A glutamine on one of the target's helices sits amid the loops of a nanobody, offering both a side chain to lean on and a backbone to hydrogen-bond with. The target is a DUF3846 domain-containing protein from Enterobacteriaceae, or possibly one domain of it.

Target sequence: MALLISADDRITRLSPLDLEGSRDNDGAFSLADMQQLVGGYIEAVKLNPVIVHENIRYCWLIINEEGKLLSLPVNKNATLLVKSVISPGDYIVGNALMLEETEFQ

Starting nanobody: EVQLVESGGGQVETGGSLRLSCQASGSYTSRTVMAWFRQRPGKEREFVATIGNGDIFITYGSSVKGRFTISRDNAKSTVYLQMNSLKPEDTAVYYCYALQGRSRSWGQGTQVTVSS

In silico complex, binder last:
Amino acid sequence: MALLISADDRITRLSPLDLEGSRDNDGAFSLADMQQLVGGYIEAVKLNPVIVHENIRYCWLIINEEGKLLSLPVNKNATLLVKSVISPGDYIVGNALMLEETEFQ
Amino acid sequence: EVQLVESGGGQVETGGSLRLSCQASGSYTSRTVMAWFRQRPGKEREFVATIGNGDIFITYGSSVKGRFTISRDNAKSTVYLQMNSLKPEDTAVYYCYALQGRSRSWGQGTQVTVSS
Repeated sequence: MALLISADDRITRLSPLDLEGSRDNDGAFSLADMQQLVGGYIEAVKLNPVIVHENIRYCWLIINEEGKLLSLPVNKNATLLVKSVISPGDYIVGNALMLEETEFQ
Repeated sequence: EVQLVESGGGQVETGGSLRLSCQASGSYTSRTVMAWFRQRPGKEREFVATIGNGDIFITYGSSVKGRFTISRDNAKSTVYLQMNSLKPEDTAVYYCYALQGRSRSWGQGTQVTVSS
């Protein structure tokens, strides 16, 4: 089960099975649904080390590839959650989707 | 490719309301990501709102949240931006944006002017 961290401060649990475009995608989110969730082209960032949150191991962060170019709002919750794997002083913008290993590809 | 035409811009007093429309054509579907951006005088283009296929896919920029509402009517291939409680800072050219697969499109823009 993935974690959708909205830039407007909502945190939502989400499964590929909950989305019409992803429920027949072998347990992974489709490209089209990920693009809708982040509002643009996706960038997939491997989380190394993995991030454990509420007993779920997150291996991937999906964000808008052009988020800073498009001036998307800073995502304070996502930035805090992934602080250990991004450069000091860096930040996440726009919606962020954290995925388990099998939910990507 | 998706083609986009904005309408509904104009002049309005502070505190007033306007509704912008973006008519889509071409390869538009209910799964096309639609958004509004704006460019204020002397500023970079900034994000206003985005809408996908359903409420979970709606996000607002912090300066407009609570005042603006994005919506879509797929039967009319149209996306709307309802702008309430308008402020002089909302004066800008408003652009419609569409993303489908690897194709993206911008509209020509519509001017919104909020007078004191």

That glutamine is the target's Q36. Numbering is sequential along each chain and follows no antibody scheme. All structures and outcomes here are computed predictions, not measurements. Each trial mutates the binder and is compared with the parent sequence, the best design up to that point.

Q: In CDR2, the binder's F57 rests against target Q36 and L37. Can F to L at position 57 be regarded as beneficial for predicted engagement of the target?

A: No, it is highly detrimental, and no reliable pose emerges. Leucine is hydrophobic too, so the ring's size or flatness probably matters.

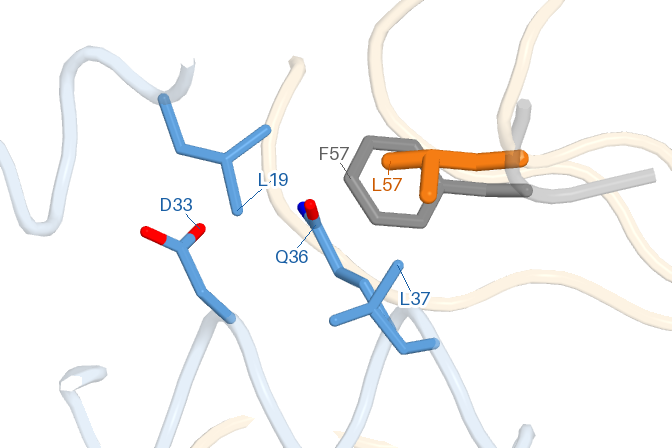
F to L at position 57 near target Q36 and L37, with the old side chain gray, the new one orange and target residues blue. Dashes in these pictures mark polar contacts in a single prediction; the text counts only contacts that most of the models share.

Q: Binder V33 (CDR1) touches target Q36 and G39, while I56 and T59 (CDR2) touch L14 and hydrogen-bond to N95, respectively. Do V to S at position 33, I to L at position 56 and T to S at position 59 together make a weaker predicted binder?

A: Yes, much weaker, with no dependable placement. Three beta-branched side chains disappear at once, so none can be singled out.

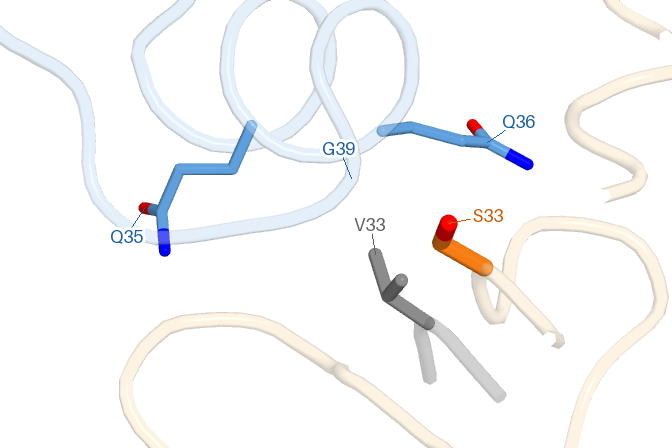
V to S at position 33, with target Q35, Q36 and G39.

Q: In CDR3, G101 makes a backbone hydrogen bond to target Q35. What happens to predicted binding with G to D at position 101?

A: It is roughly unchanged, and the parent sequence stays. Aspartate makes no lasting contact, suggesting that the bond is dispensable.

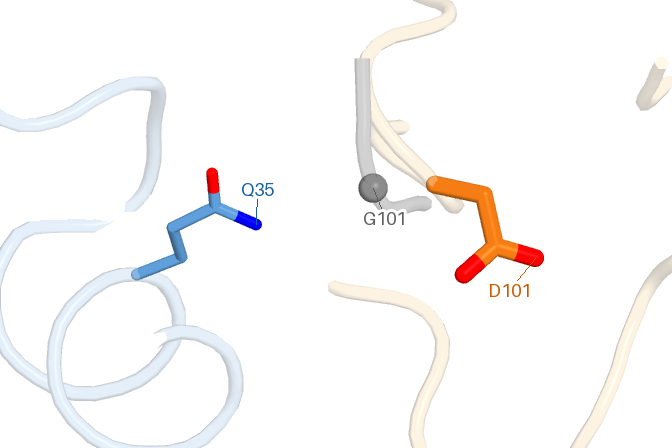
G to D at position 101, with target Q35.

Q: G52 in CDR2 only grazes target Q36. Is G to T at position 52 predicted to be beneficial?

A: No, it is severely detrimental, and the model cannot settle on a pose. There may be no room for a side chain, or the loop may need glycine's flexibility.

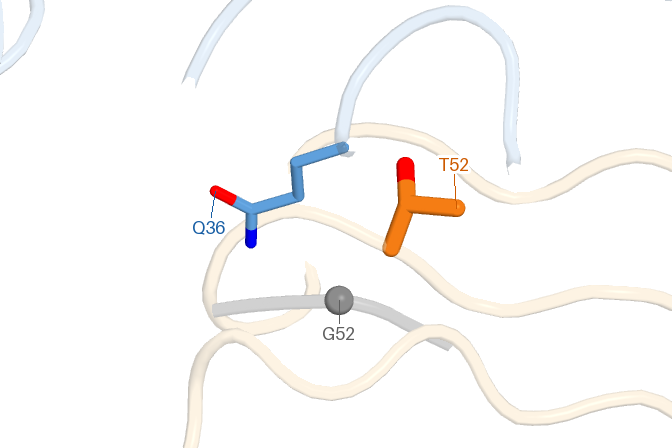
G to T at position 52, with target Q36.

Q: The binder's T59 hydrogen-bonds to target N95. Might T to V at position 59 weaken predicted binding?

A: Yes, it is weaker, and the pose becomes uncertain. Valine keeps threonine's shape but lacks its hydroxyl, which points to the hydrogen bond as useful.

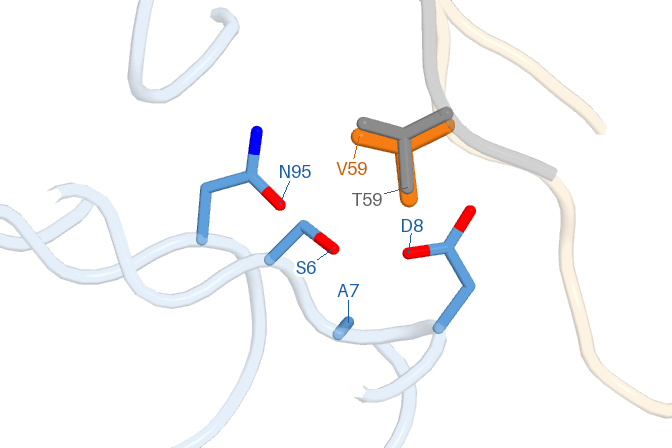
T to V at position 59, with target D8 and N95.

Q: The binder's I56 lies against L14 on a target strand. What happens to modelled binding with I to Y at position 56?

A: It gets weaker. Tyrosine reaches target T12, L14 and L19, but binder N53 loses its backbone hydrogen bond to Q36 while R31 gains one. The ring may nudge CDR2 out of place.

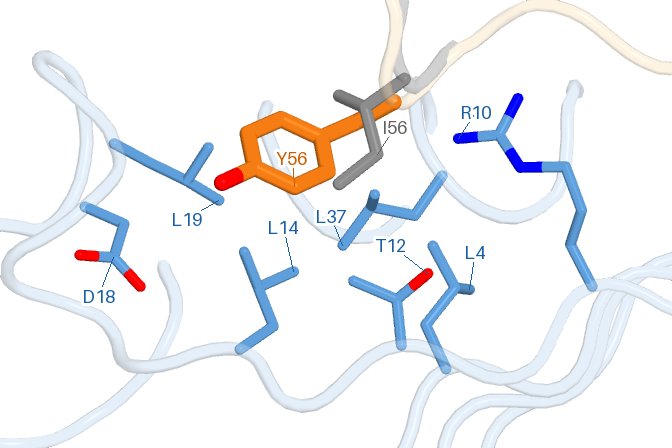
I to Y at position 56, with target T12, L14 and L19.

Q: N53 in CDR2 forms a backbone hydrogen bond with target Q36. Does N to W at position 53 benefit predicted engagement?

A: No, it does great harm and leaves no credible pose. Tryptophan is probably too bulky this close to the helix.

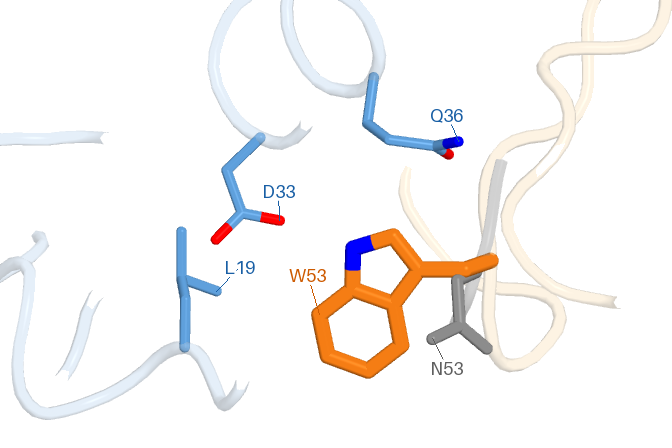
N to W at position 53, with target L19, D33 and Q36.

Q: I58 in CDR2 just brushes target D8. Would I to H at position 58 make a weaker binder in the model?

A: Yes, far weaker, with no trustworthy pose. So faint a contact does not explain the loss, though histidine might disturb the binder's own strand.

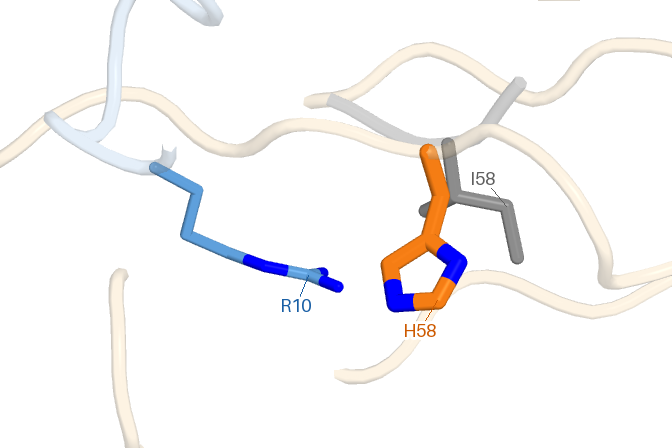
I to H at position 58, with target R10.

Q: Back at binder G101, with its backbone bond to target Q35, what happens to predicted binding with G to L at position 101?

A: It improves, and this becomes the parent sequence. Leucine settles against target L31 and A32, probably covering a hydrophobic patch that neither glycine nor aspartate can use. Backbone hydrogen bonds also appear from binder R31, R45 and S103 to target Q36, S71 and Y41, respectively.

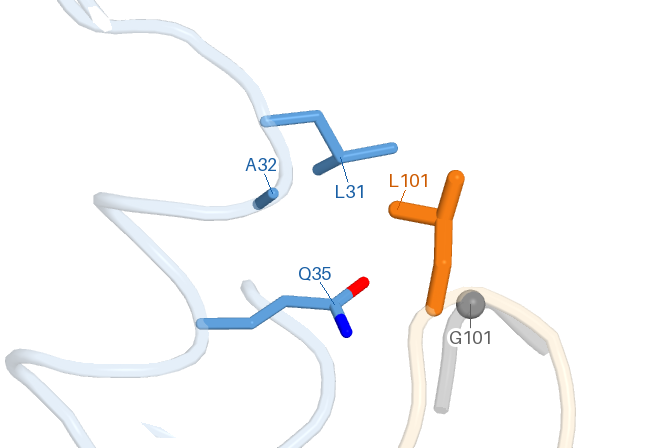
G to L at position 101, with target L31, A32 and Q35.

Q: Binder G52 skims target Q36, I56 now touches L4 and L14, and L101 covers L31 and A32. Are G to F at position 52, I to M at position 56 and L to I at position 101 jointly beneficial in the prediction?

A: No, they are very detrimental, and the pose shifts. Phenylalanine presses on target Q36, V38 and G39, while methionine finds no stable partner. Isoleucine keeps A32 and adds a backbone bond to Q35, but loses L31. Crowding at position 52 is plausible, though not isolated.

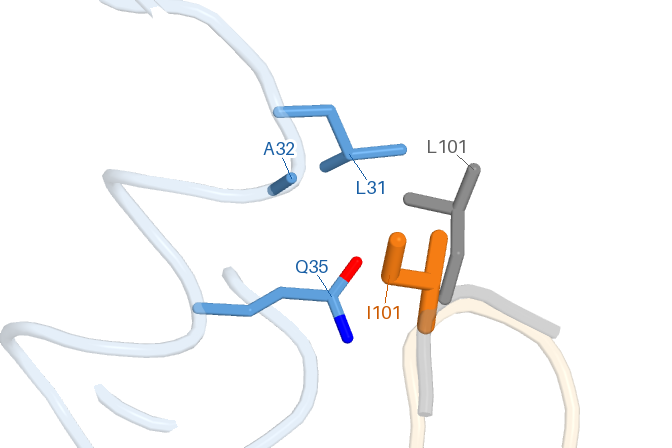
L to I at position 101, with target L31, A32 and Q35.

Q: The binder's F57 now spans target L19, Q36 and L37. Does F to D at position 57 weaken predicted binding?

A: Yes, greatly. Aspartate still meets Q36 and L37 but loses L19, and binder R45 and N53 lose their backbone bonds to the target. A charge probably sits poorly among these leucines.

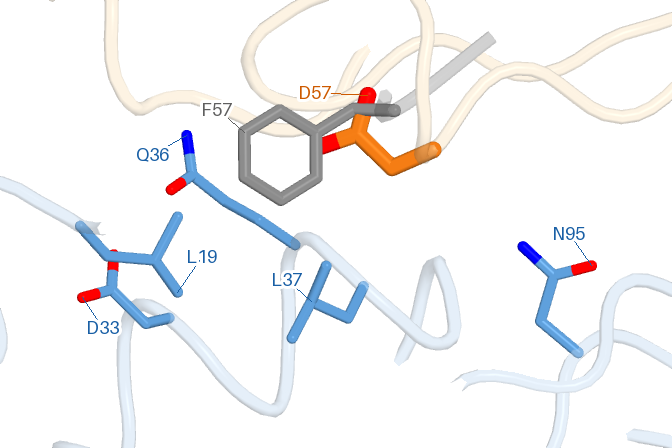
F to D at position 57, with target L19, Q36 and L37.

Q: R31 in CDR1 has a salt bridge to target D33 and a backbone bond to Q36. What does R to K at position 31 do to predicted binding?

A: Very little, so the parent sequence stands. Lysine keeps the backbone bond and drops the salt bridge, which apparently contributes little.

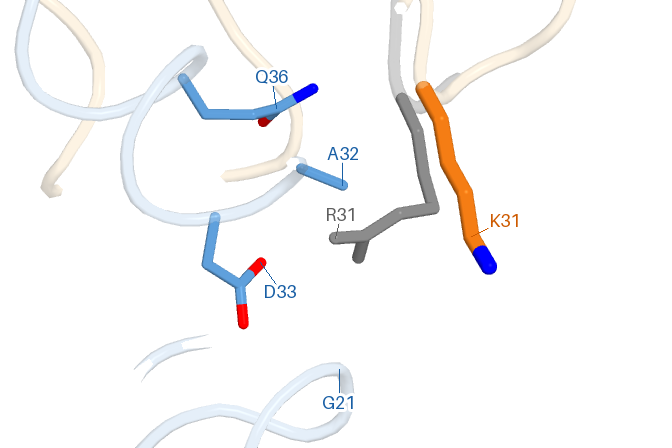
R to K at position 31, with target D33 and Q36.

Q: Binder G52 makes only glancing contact with target Q36. Can G to L at position 52 be considered beneficial in the model?

A: No, it is strongly detrimental, and no convincing pose is found. As with threonine, the likely trouble is having a side chain here at all.

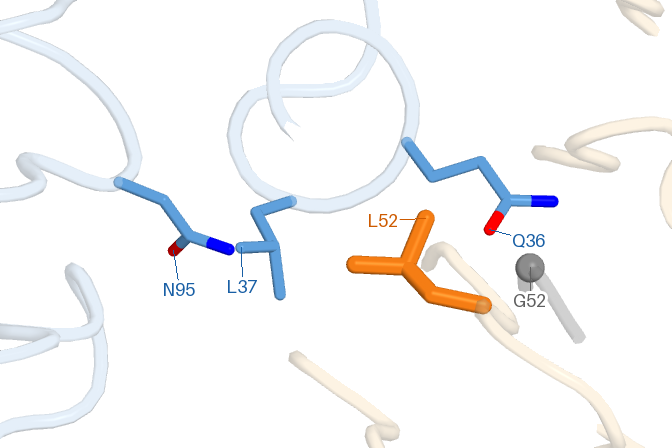
G to L at position 52, with target Q36, L37 and N95.

Q: Binder I58 now has a backbone bond to target R10, L99 in CDR3 lies on G40 and Y41, and L101 covers L31 and A32. Do I to T at position 58, L to V at position 99 and L to G at position 101 make a weaker predicted binder?

A: Not weaker, just about equivalent, and the parent sequence is retained. Threonine and valine preserve their contacts, while glycine trades the hydrophobic patch for a backbone bond to Q35. Gains elsewhere, including a salt bridge from binder K65 to target D8, may offset the missing leucine.

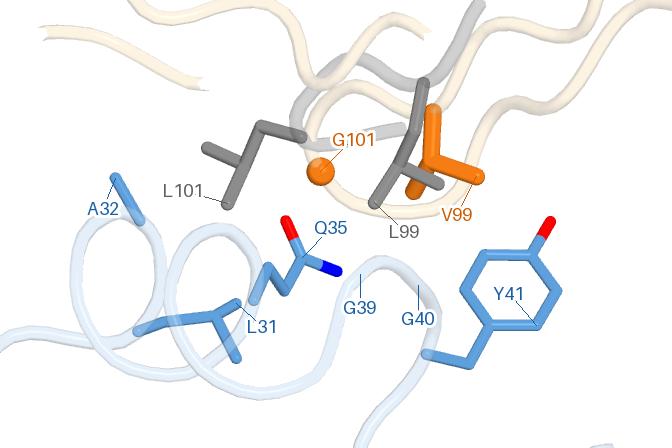
L to V at position 99 and L to G at position 101, with target L31, A32, Q35, G40 and Y41.

Q: Binder I56 nestles against target L4 and L14. What happens to computed binding with I to F at position 56?

A: It weakens. Phenylalanine keeps L14 but exchanges L4 for T12. Taken with the tyrosine result, this suggests that rings fit here less well than isoleucine.

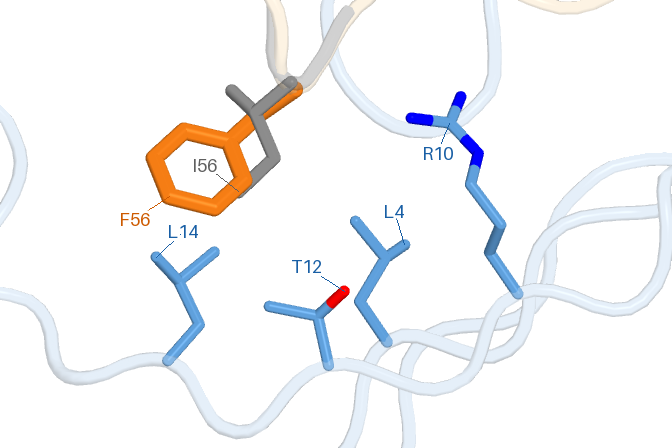
I to F at position 56, with target L4, T12 and L14.

Q: Binder R31 bonds to target D33 and Q36, N53 has a backbone bond to Q36, and L99 rests on G40 and Y41. Are R to K at position 31, N to S at position 53 and L to V at position 99 predicted to be beneficial together?

A: Yes, and all three enter the parent sequence. Serine keeps the backbone bond to Q36 and adds a side-chain hydrogen bond, valine holds G40 and Y41, and lysine only skirts the target. The salt bridge from binder K65 to target D8 also returns. The lysine mutation was neutral alone, so serine or valine may be responsible, but neither is tested by itself.

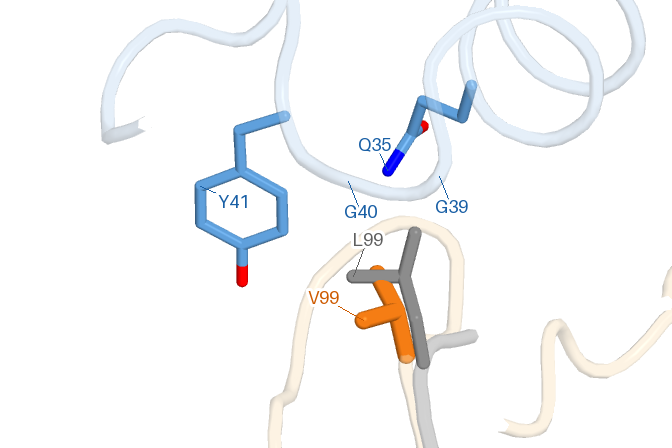
L to V at position 99, with target G40 and Y41.

Q: Q100 in CDR3 lightly touches target Q35 and Y41. Might Q to Y at position 100 weaken predicted binding?

A: It is stronger, in fact, and becomes the parent sequence. Tyrosine only brushes target A32 and Q35. Binder V33 gains contact with Q35, while S103 loses its backbone bond to Y41. These contacts do not clearly explain the gain.

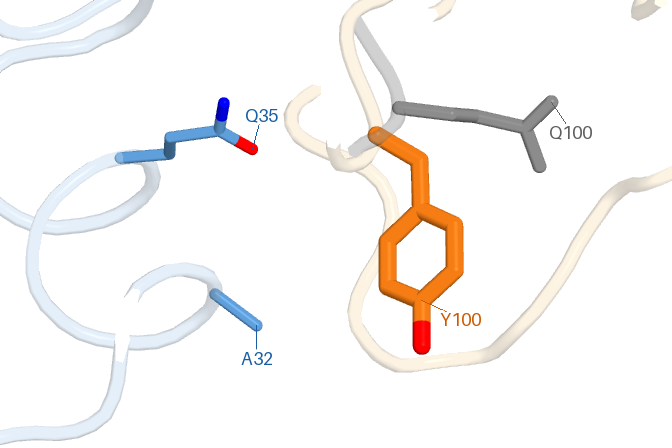
Q to Y at position 100, with target A32 and Q35.

Q: Binder V99 sits on target G40 and Y41, Y100 grazes A32 and Q35, and L101 covers L31 and A32 with a backbone bond to Q35. What happens to predicted binding with V to N at position 99, Y to A at position 100 and L to G at position 101?

A: It gets much weaker. Asparagine retains only G40, alanine has no persistent contact, and glycine merely skims Q35 and Y41. Stripping hydrophobic surface from CDR3 is the likely cause, though the individual shares are unknown.

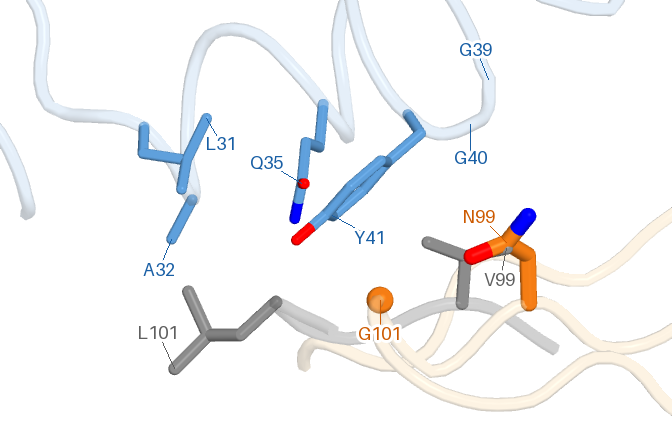
V to N at position 99 and L to G at position 101, with target L31, A32, G40 and Y41.

Q: Binder F57 still lies across target L19, Q36 and L37. Is F to S at position 57 beneficial for predicted engagement?

A: No, it is detrimental. Serine hardly reaches Q36, and neighboring binder I56 slips from target L14 to T12. Hydrophobic, charged and small polar replacements all fall short, suggesting that the ring itself suits this spot.

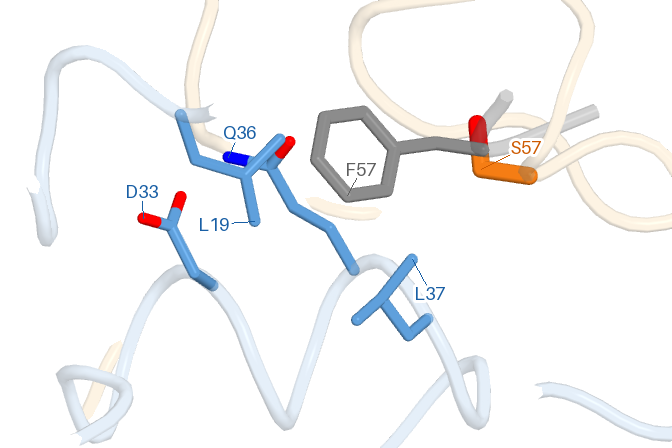
F to S at position 57, with target L19, Q36 and L37.

The best design carries R to K at position 31, N to S at position 53, L to V at position 99, Q to Y at position 100 and G to L at position 101. It is predicted to be far better than the start, with a confidently modelled interface.

Final nanobody: EVQLVESGGGQVETGGSLRLSCQASGSYTSKTVMAWFRQRPGKEREFVATIGSGDIFITYGSSVKGRFTISRDNAKSTVYLQMNSLKPEDTAVYYCYAVYLRSRSWGQGTQVTVSS

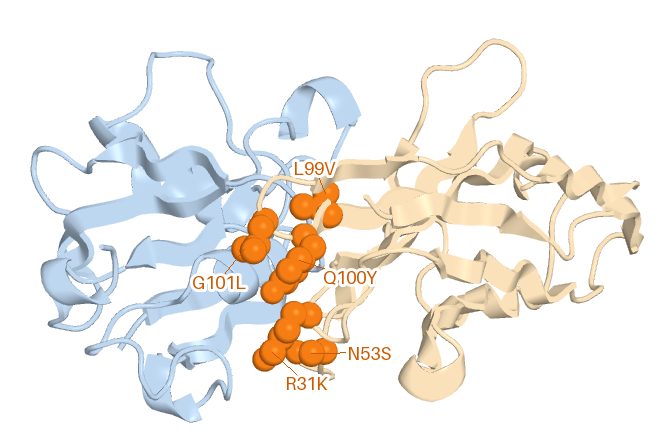
The final complex, with the target pale blue, the binder pale orange and side chains that differ from the start as orange spheres.

The predictions favor a closely fitted CDR2 around target Q36: glycine at binder position 52, a small polar residue at 53 and phenylalanine at 57. Isoleucine at 56 suits target L4 and L14, isoleucine or threonine at 58 keeps the backbone bond to R10, and threonine at 59 serves N95.

In CDR3, they favor valine or leucine at 99 against target G40 and Y41, tyrosine at 100, and leucine at 101 over L31 and A32. Binder framework residues F37, F47 and W106 cover target L70, L72 and P73, while K65 and CDR3's R104 pair with target D8 and E66, although none of these is tested by mutation.

The predictions argue against side chains at binder position 52, great bulk at 53, rings at 56, losing the ring at 57, histidine at 58, losing the hydroxyl at 59, and removing the hydrophobic side chains from 99 through 101 together.